Fitting a nanobody to a bacterial DUF4279 domain-containing protein

The target was a bacterial DUF4279 domain-containing protein: MQYYQVFISAEQTVQAHRILDALIAKQLVFGGPVVGGPAKFLWNFKDSDVPEGMREHKLFTLEQDYNYIISYTREDLKEELVEVAETAALEEVCMISFLPMEPNRSLRILLDASFGGRGASLPPEEVDAVAALTFVPKAEISSRTKSSSGAISSRR

The starting nanobody, numbered sequentially along its chain: QVQLVESGGGLVQAGGSLRLSCAASGLTFSNSITGWFRQAPGKEREFVAAISSSSVTTYADSVKGRFTISRDNSKNTQYLQMNSLKPEDTAVYYCAARKRGFPRAFRGSIYWGQGTQVTVSS

Structure prediction before any mutation:
Amino acid sequence: MQYYQVFISAEQTVQAHRILDALIAKQLVFGGPVVGGPAKFLWNFKDSDVPEGMREHKLFTLEQDYNYIISYTREDLKEELVEVAETAALEEVCMISFLPMEPNRSLRILLDASFGGRGASLPPEEVDAVAALTFVPKAEISSRTKSSSGAISSRR
Amino acid sequence: QVQLVESGGGLVQAGGSLRLSCAASGLTFSNSITGWFRQAPGKEREFVAAISSSSVTTYADSVKGRFTISRDNSKNTQYLQMNSLKPEDTAVYYCAARKRGFPRAFRGSIYWGQGTQVTVSS
Repeated sequence: MQYYQVFISAEQTVQAHRILDALIAKQLVFGGPVVGGPAKFLWNFKDSDVPEGMREHKLFTLEQDYNYIISYTREDLKEELVEVAETAALEEVCMISFLPMEPNRSLRILLDASFGGRGASLPPEEVDAVAALTFVPKAEISSRTKSSSGAISSRR
Repeated sequence: QVQLVESGGGLVQAGGSLRLSCAASGLTFSNSITGWFRQAPGKEREFVAAISSSSVTTYADSVKGRFTISRDNSKNTQYLQMNSLKPEDTAVYYCAARKRGFPRAFRGSIYWGQGTQVTVSS
């Protein structure tokens, strides 16, 4: 199964979180950080192409914080992801891009588990292995204490 | 000229229901993403719900399970069914619509109605 890195822009932090929450609720992304910082963009529109409400700007620079959602998705989910993200964004046209990526074994297992609610992609033994990993305490790996014993379920 | 006209607001007791309507002219909802925002006194306008031309919906966490957005493209009208209303839902509710297929617009191409008051008494 081909996985993609996905980047989704949003000008306001509240919009970014609304978009991310909508995508997670429909199991279209693994989830990930919302990162922000100052940004500049060059928009070059012809006058004839500019809608009446935007005709004042042939060249546009945004010099305030701008947000990106950085996450992962599966190849077959990209079209639905775009529609859900654009719907959640409502008042803004979000810029969405996809980059093919090769996850390491641990990340692939987590991605397969995260998207299992949209059709199982993990073999049964890998589902059991993910469950076993969530019971393998990182404290034993990095310390001398008992396992945390918490189960981590990726039933997203 | 694009016009969005809301109706269906009013006074209702907590736990009650209202259905808001927004009819559009000069804009075809079947080619648009449409939705609702609300603004309570002294607060910023907040997102409530949105629906796409393919009937994909998104809701704010505060209204999930209580509100349902829908639309009838043949009447060029969208609806917000509001159930289990709480005093916190008291606000002016605004219809919003964005034209689809304008990928060069940034922060443009959204239209707003004049708003309809919803008051939920305890």

Every structure and binding effect described here was computed, and none was measured in a laboratory.

1. The first mutant was G35V+S54R. G35, in CDR1, only grazed the target's L90, while S54, in CDR2, hydrogen-bonded to the target's E83. The modelled interface deteriorated sharply, and no reliable pose emerged. Arginine might seem a natural partner for glutamate, but it may have been too long here, or valine may have crowded L90.

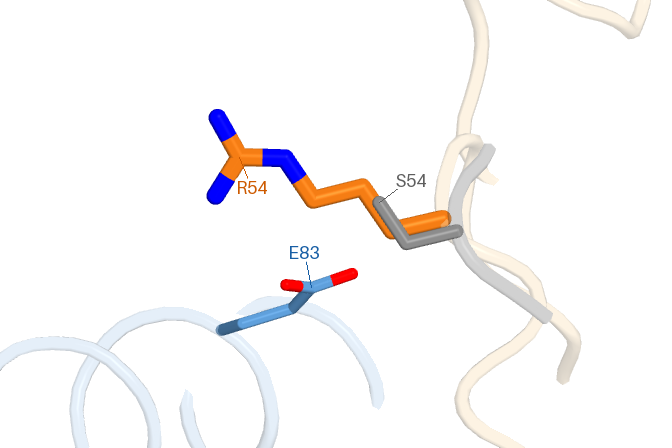
S54R overlaid on the earlier pose beside the target's E83, with the old side chain gray, the new one orange and the target blue. In every panel, a dashed line is a polar contact in that particular model; a bond that most other predictions lack is treated as absent in the text.

2. Next came T58A+G108A. T58, in CDR2, rested on the target's A88, and G108, in CDR3, had no stable contact. Computed binding went down. A58 touched the target's T87 and A88, and A108 made a backbone hydrogen bond with its E91. However, the binder's R100 lost its salt bridge to E86 and R98 came off E92, which perhaps outweighed the gains.

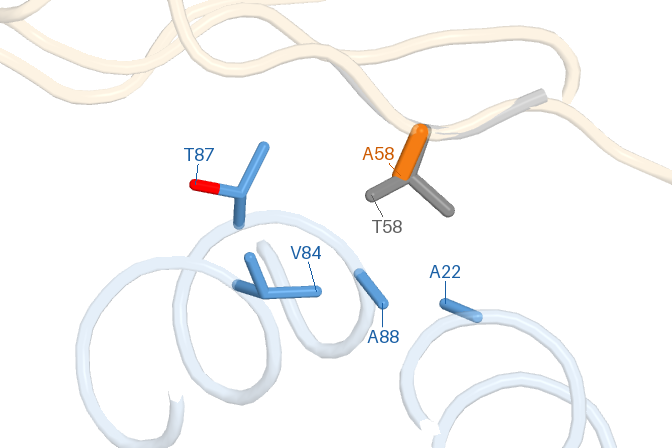
T58A with the target's A22, V84, T87 and A88.

3. A105G removed a methyl group from a CDR3 residue with no lasting target contact. This was a better predicted binder, and it became the working design. Glycine made no contact either, and the binder's S52 stopped packing against the target's E83, although their hydrogen bond survived. The contacts did not explain the gain; the loop may have benefited from glycine's backbone freedom.

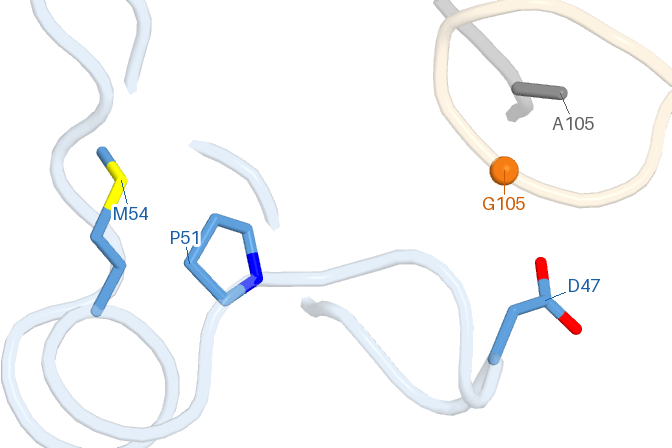
A105G with the target's D47, P51 and M54.

4. I33L+R98S altered two well-connected residues. I33, in CDR1, lay against the target's E86, T87 and L90. R98, in CDR3, hydrogen-bonded to the backbone of E86 and L90 and leaned on L90, E92 and V93. The pair was expected to reduce affinity greatly, and gave no dependable pose. Serine probably could not match arginine's reach, though leucine's different branching may also have mattered.

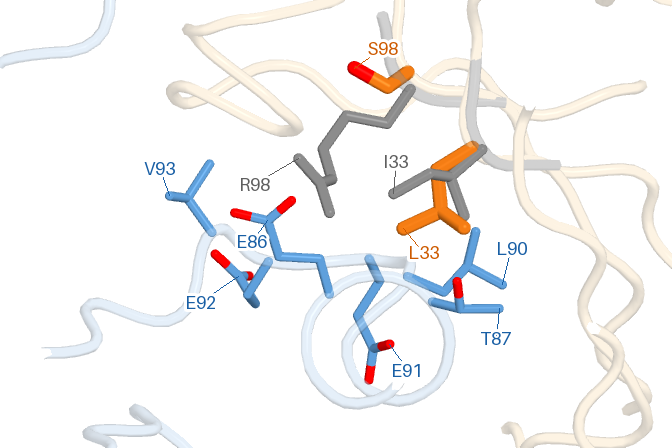
I33L+R98S overlaid on the earlier pose, with the target's E86, T87 and L90 through V93.

5. S109K put a long, positive side chain at a CDR3 position that had no steady hold on the target. Computed binding fell steeply, and the complex could not be modelled with confidence. No lost side-chain contact accounted for this, so lysine may have disturbed the loop's shape.

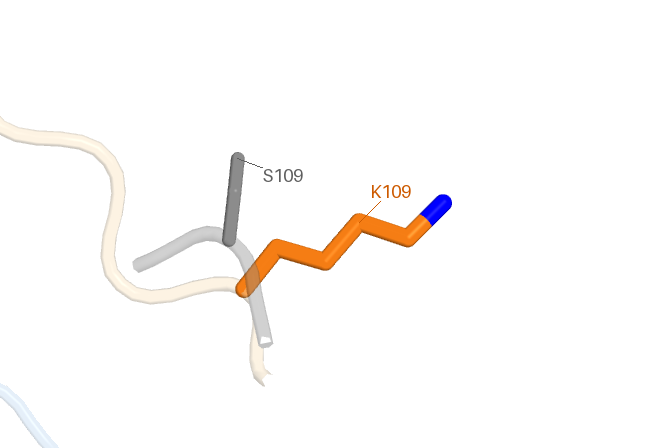
S109K overlaid on the earlier pose, with no target residue near enough to be drawn.

6. In S52L+G105I, both side chains became larger and hydrophobic. S52, in CDR2, hydrogen-bonded to the target's E83 and sat against T87, while G105 had no regular partner. The mutant was a far poorer predicted binder, without a trustworthy pose. Leucine could not supply the hydrogen bond, and isoleucine may have restricted CDR3.

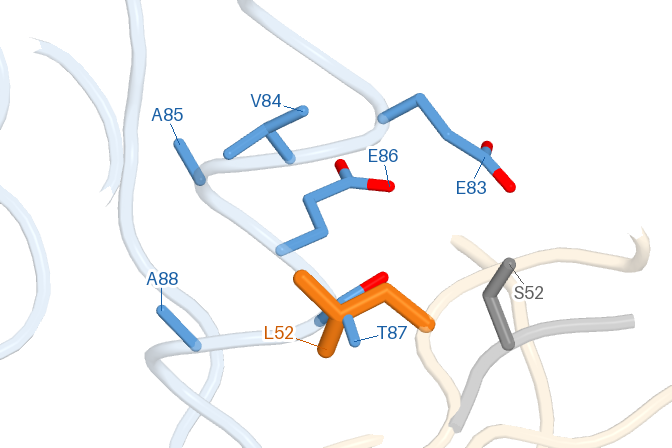
S52L overlaid on the earlier pose, with the target's E83 through A88.

7. S52A+G108N removed the hydroxyl that bonded to the target's E83 and added an amide at the uncontacted position 108. This was predicted to diminish binding. A52 kept only the contact with T87. N108 hydrogen-bonded to the target's backbone from L90 to E92, but the pose shifted and the framework residues F37 and F47 left L90. The new bonds apparently did not repay those losses.

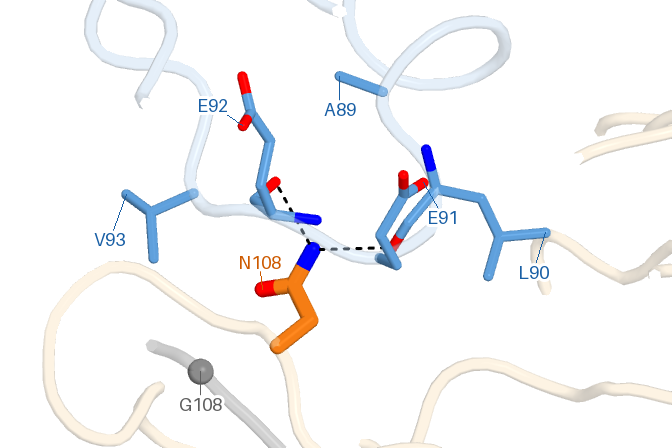
G108N with the target's A89 through V93.

8. S52R+F106L again replaced the serine facing the target's E83 and T87, along with a CDR3 phenylalanine that had no persistent contact in the working design. The modelled interface deteriorated badly, leaving no credible pose. Arginine may have been too bulky despite its complementary charge, but the leucine's share was unknown.

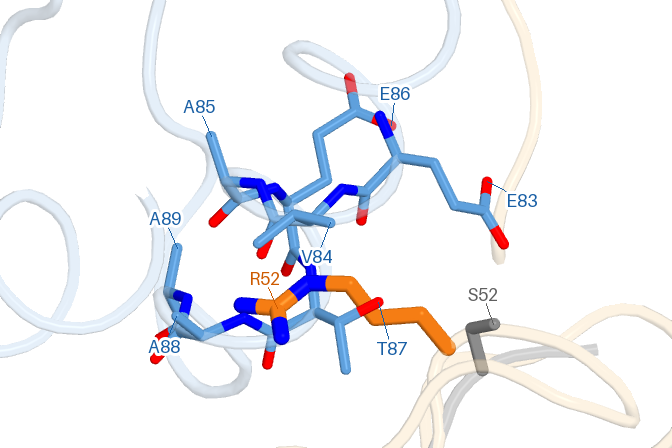
S52R overlaid on the earlier pose, with the target's E83 through A89.

9. S52N changed that serine alone, offering the target's E83 and T87 a somewhat larger polar neighbor. Computed binding dropped heavily, and no convincing pose was found. Since asparagine can also donate hydrogen bonds, the position seemed to need serine's small size and precise geometry as well as its polarity.

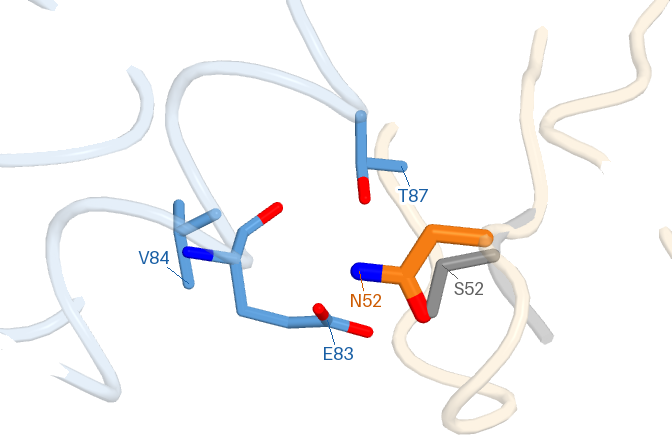
S52N overlaid on the earlier pose, with the target's E83, V84 and T87.

10. T58V+F106H exchanged the threonine on the target's A88 for a nonpolar residue of similar shape, and the unengaged phenylalanine for a more polar ring. The mutant was expected to enhance affinity and became the working design. V58 touched the target's A22, T87 and A88, and H106 met its W43. The binder's T57 gained a backbone hydrogen bond to K26, while R100 lost a salt bridge to E83. Valine plausibly suited the methyl-rich patch, although neither swap was tested alone.

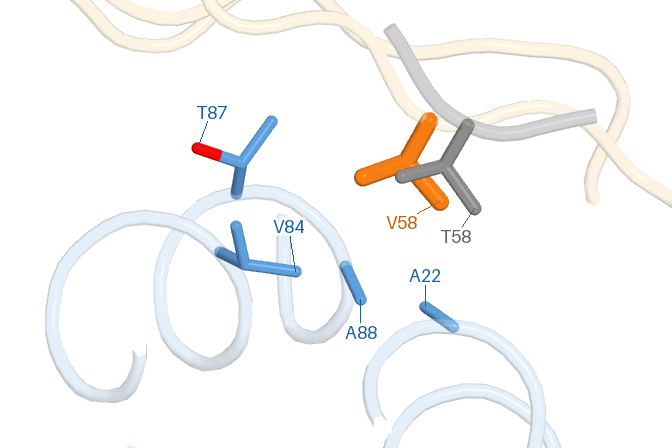
T58V with the target's A22, V84, T87 and A88.

11. P103I replaced a CDR3 proline that lay on the target's V93. Computed binding was essentially unchanged, and the working design kept proline. Isoleucine only brushed the target's V93 and M95, and the binder's R98 lost a hydrogen bond to the E91 backbone. The larger side chain seemed to find little extra to grip.

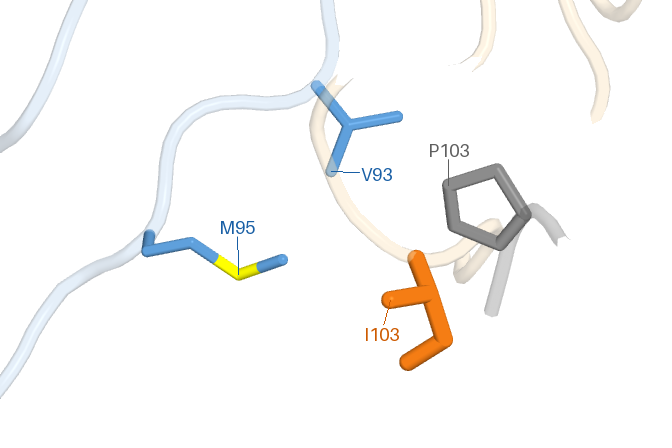
P103I with the target's V93 and M95.

12. I33S+R104Y changed the isoleucine on the target's E86, T87 and L90, and a CDR3 arginine then resting on its D47. The swaps were predicted to diminish binding severely. S33 scarcely reached L90, and Y104 only skimmed the target's W43 and V93. The binder's F47 also left L90, and R98 lost contacts with E91 and E92. Weaker packing around L90 was a likely cause, though the missing positive charge may have contributed.

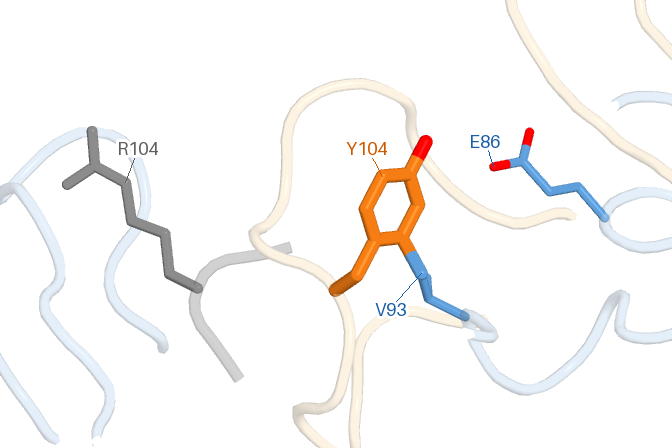
R104Y with the target's E86 and V93, the old binder overlaid on the new pose.

13. S55G+I110A trimmed two side chains. S55, in CDR2, had no consistent contact, and I110, in CDR3, pressed against the target's E91. The modelled interface improved, making this the working design. G55 remained free, while A110 still touched E91 and added a backbone hydrogen bond to it. The binder's A96 reached L90, R98 traded its bond to the E91 backbone for one to that of E86, and R100 regained its salt bridge to E83. An unfavorable approach between the binder's D61 and the target's D21 also disappeared. Alanine may have let CDR3 settle closer, but a contribution from glycine could not be excluded.

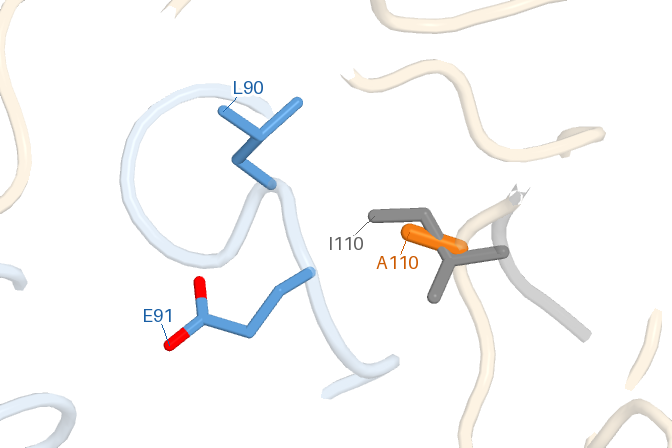
I110A with the target's L90 and E91.

14. I33A+A50V shrank one side chain and enlarged another on the same patch. Both I33 and A50, in CDR2, touched the target's T87 and L90, and I33 also reached E86. The result was a much poorer predicted binder whose placement was uncertain. Bulk added at 50 apparently could not replace bulk removed at 33, and may itself have caused crowding.

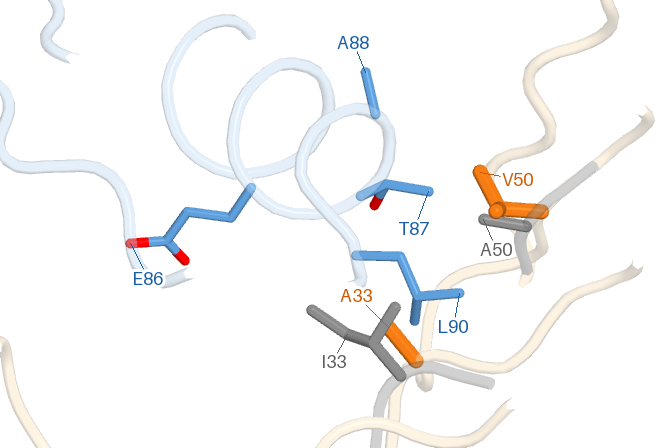
I33A+A50V with the target's E86, T87, A88 and L90.

15. S52Y+R100Y placed tyrosines at the serine contacting the target's E83 and T87, and at the CDR3 arginine forming salt bridges with E83 and E86. Computed binding went down drastically, with no reliable pose. Neutral tyrosine could not form those salt bridges, and its ring was probably too large for position 52.

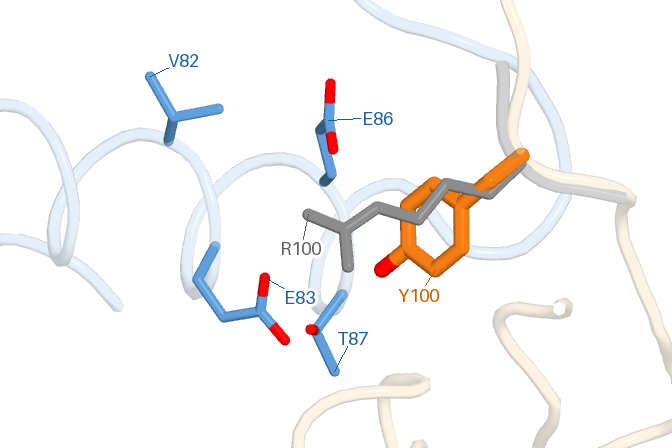
R100Y overlaid on the earlier pose, with the target's V82, E83, E86 and T87.

The best design was mutant 13, carrying S55G+T58V+A105G+F106H+I110A. It was a far better predicted binder than the start, with a confidently modelled interface.

Its sequence was: QVQLVESGGGLVQAGGSLRLSCAASGLTFSNSITGWFRQAPGKEREFVAAISSSGVTVYADSVKGRFTISRDNSKNTQYLQMNSLKPEDTAVYYCAARKRGFPRGHRGSAYWGQGTQVTVSS

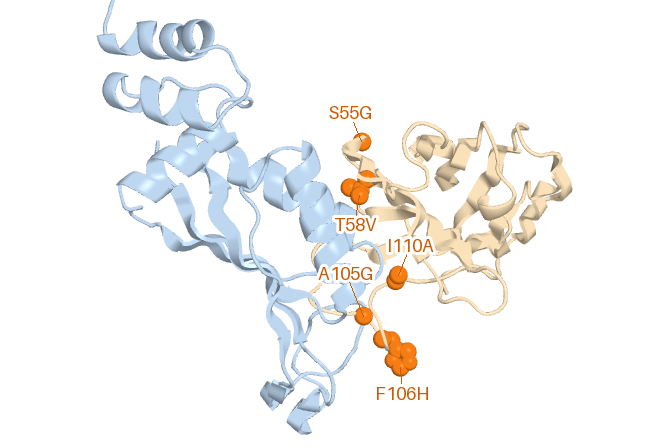
The final complex, with the target pale blue, the binder pale orange and the side chains that differ from the start as orange spheres.

The predictions favored a binder that gripped the target's helix and adjoining loop from E83 to V93. The target's L90 was surrounded by the nonpolar I33, F37, F47, A50 and A96, while V58 covered its A22, T87 and A88. The acidic E83 took hydrogen bonds from the short S52 and S54, and both E83 and E86 paired with the positive R100. R98 and A110 bonded to the target's backbone, and R104 ended up bridging to its E11 and resting on W43.

Small residues were favored at 105 and, less certainly, at 55 and 110. The clearest things to avoid were asparagine at 52 and lysine at 109. Every other replacement of S52, I33, G108, R98 or R100 also lowered predicted binding, though always alongside a second swap. Above all, the predictions favored preserving the packing around L90 and the bonds to E83 and E86 over adding contacts at their expense.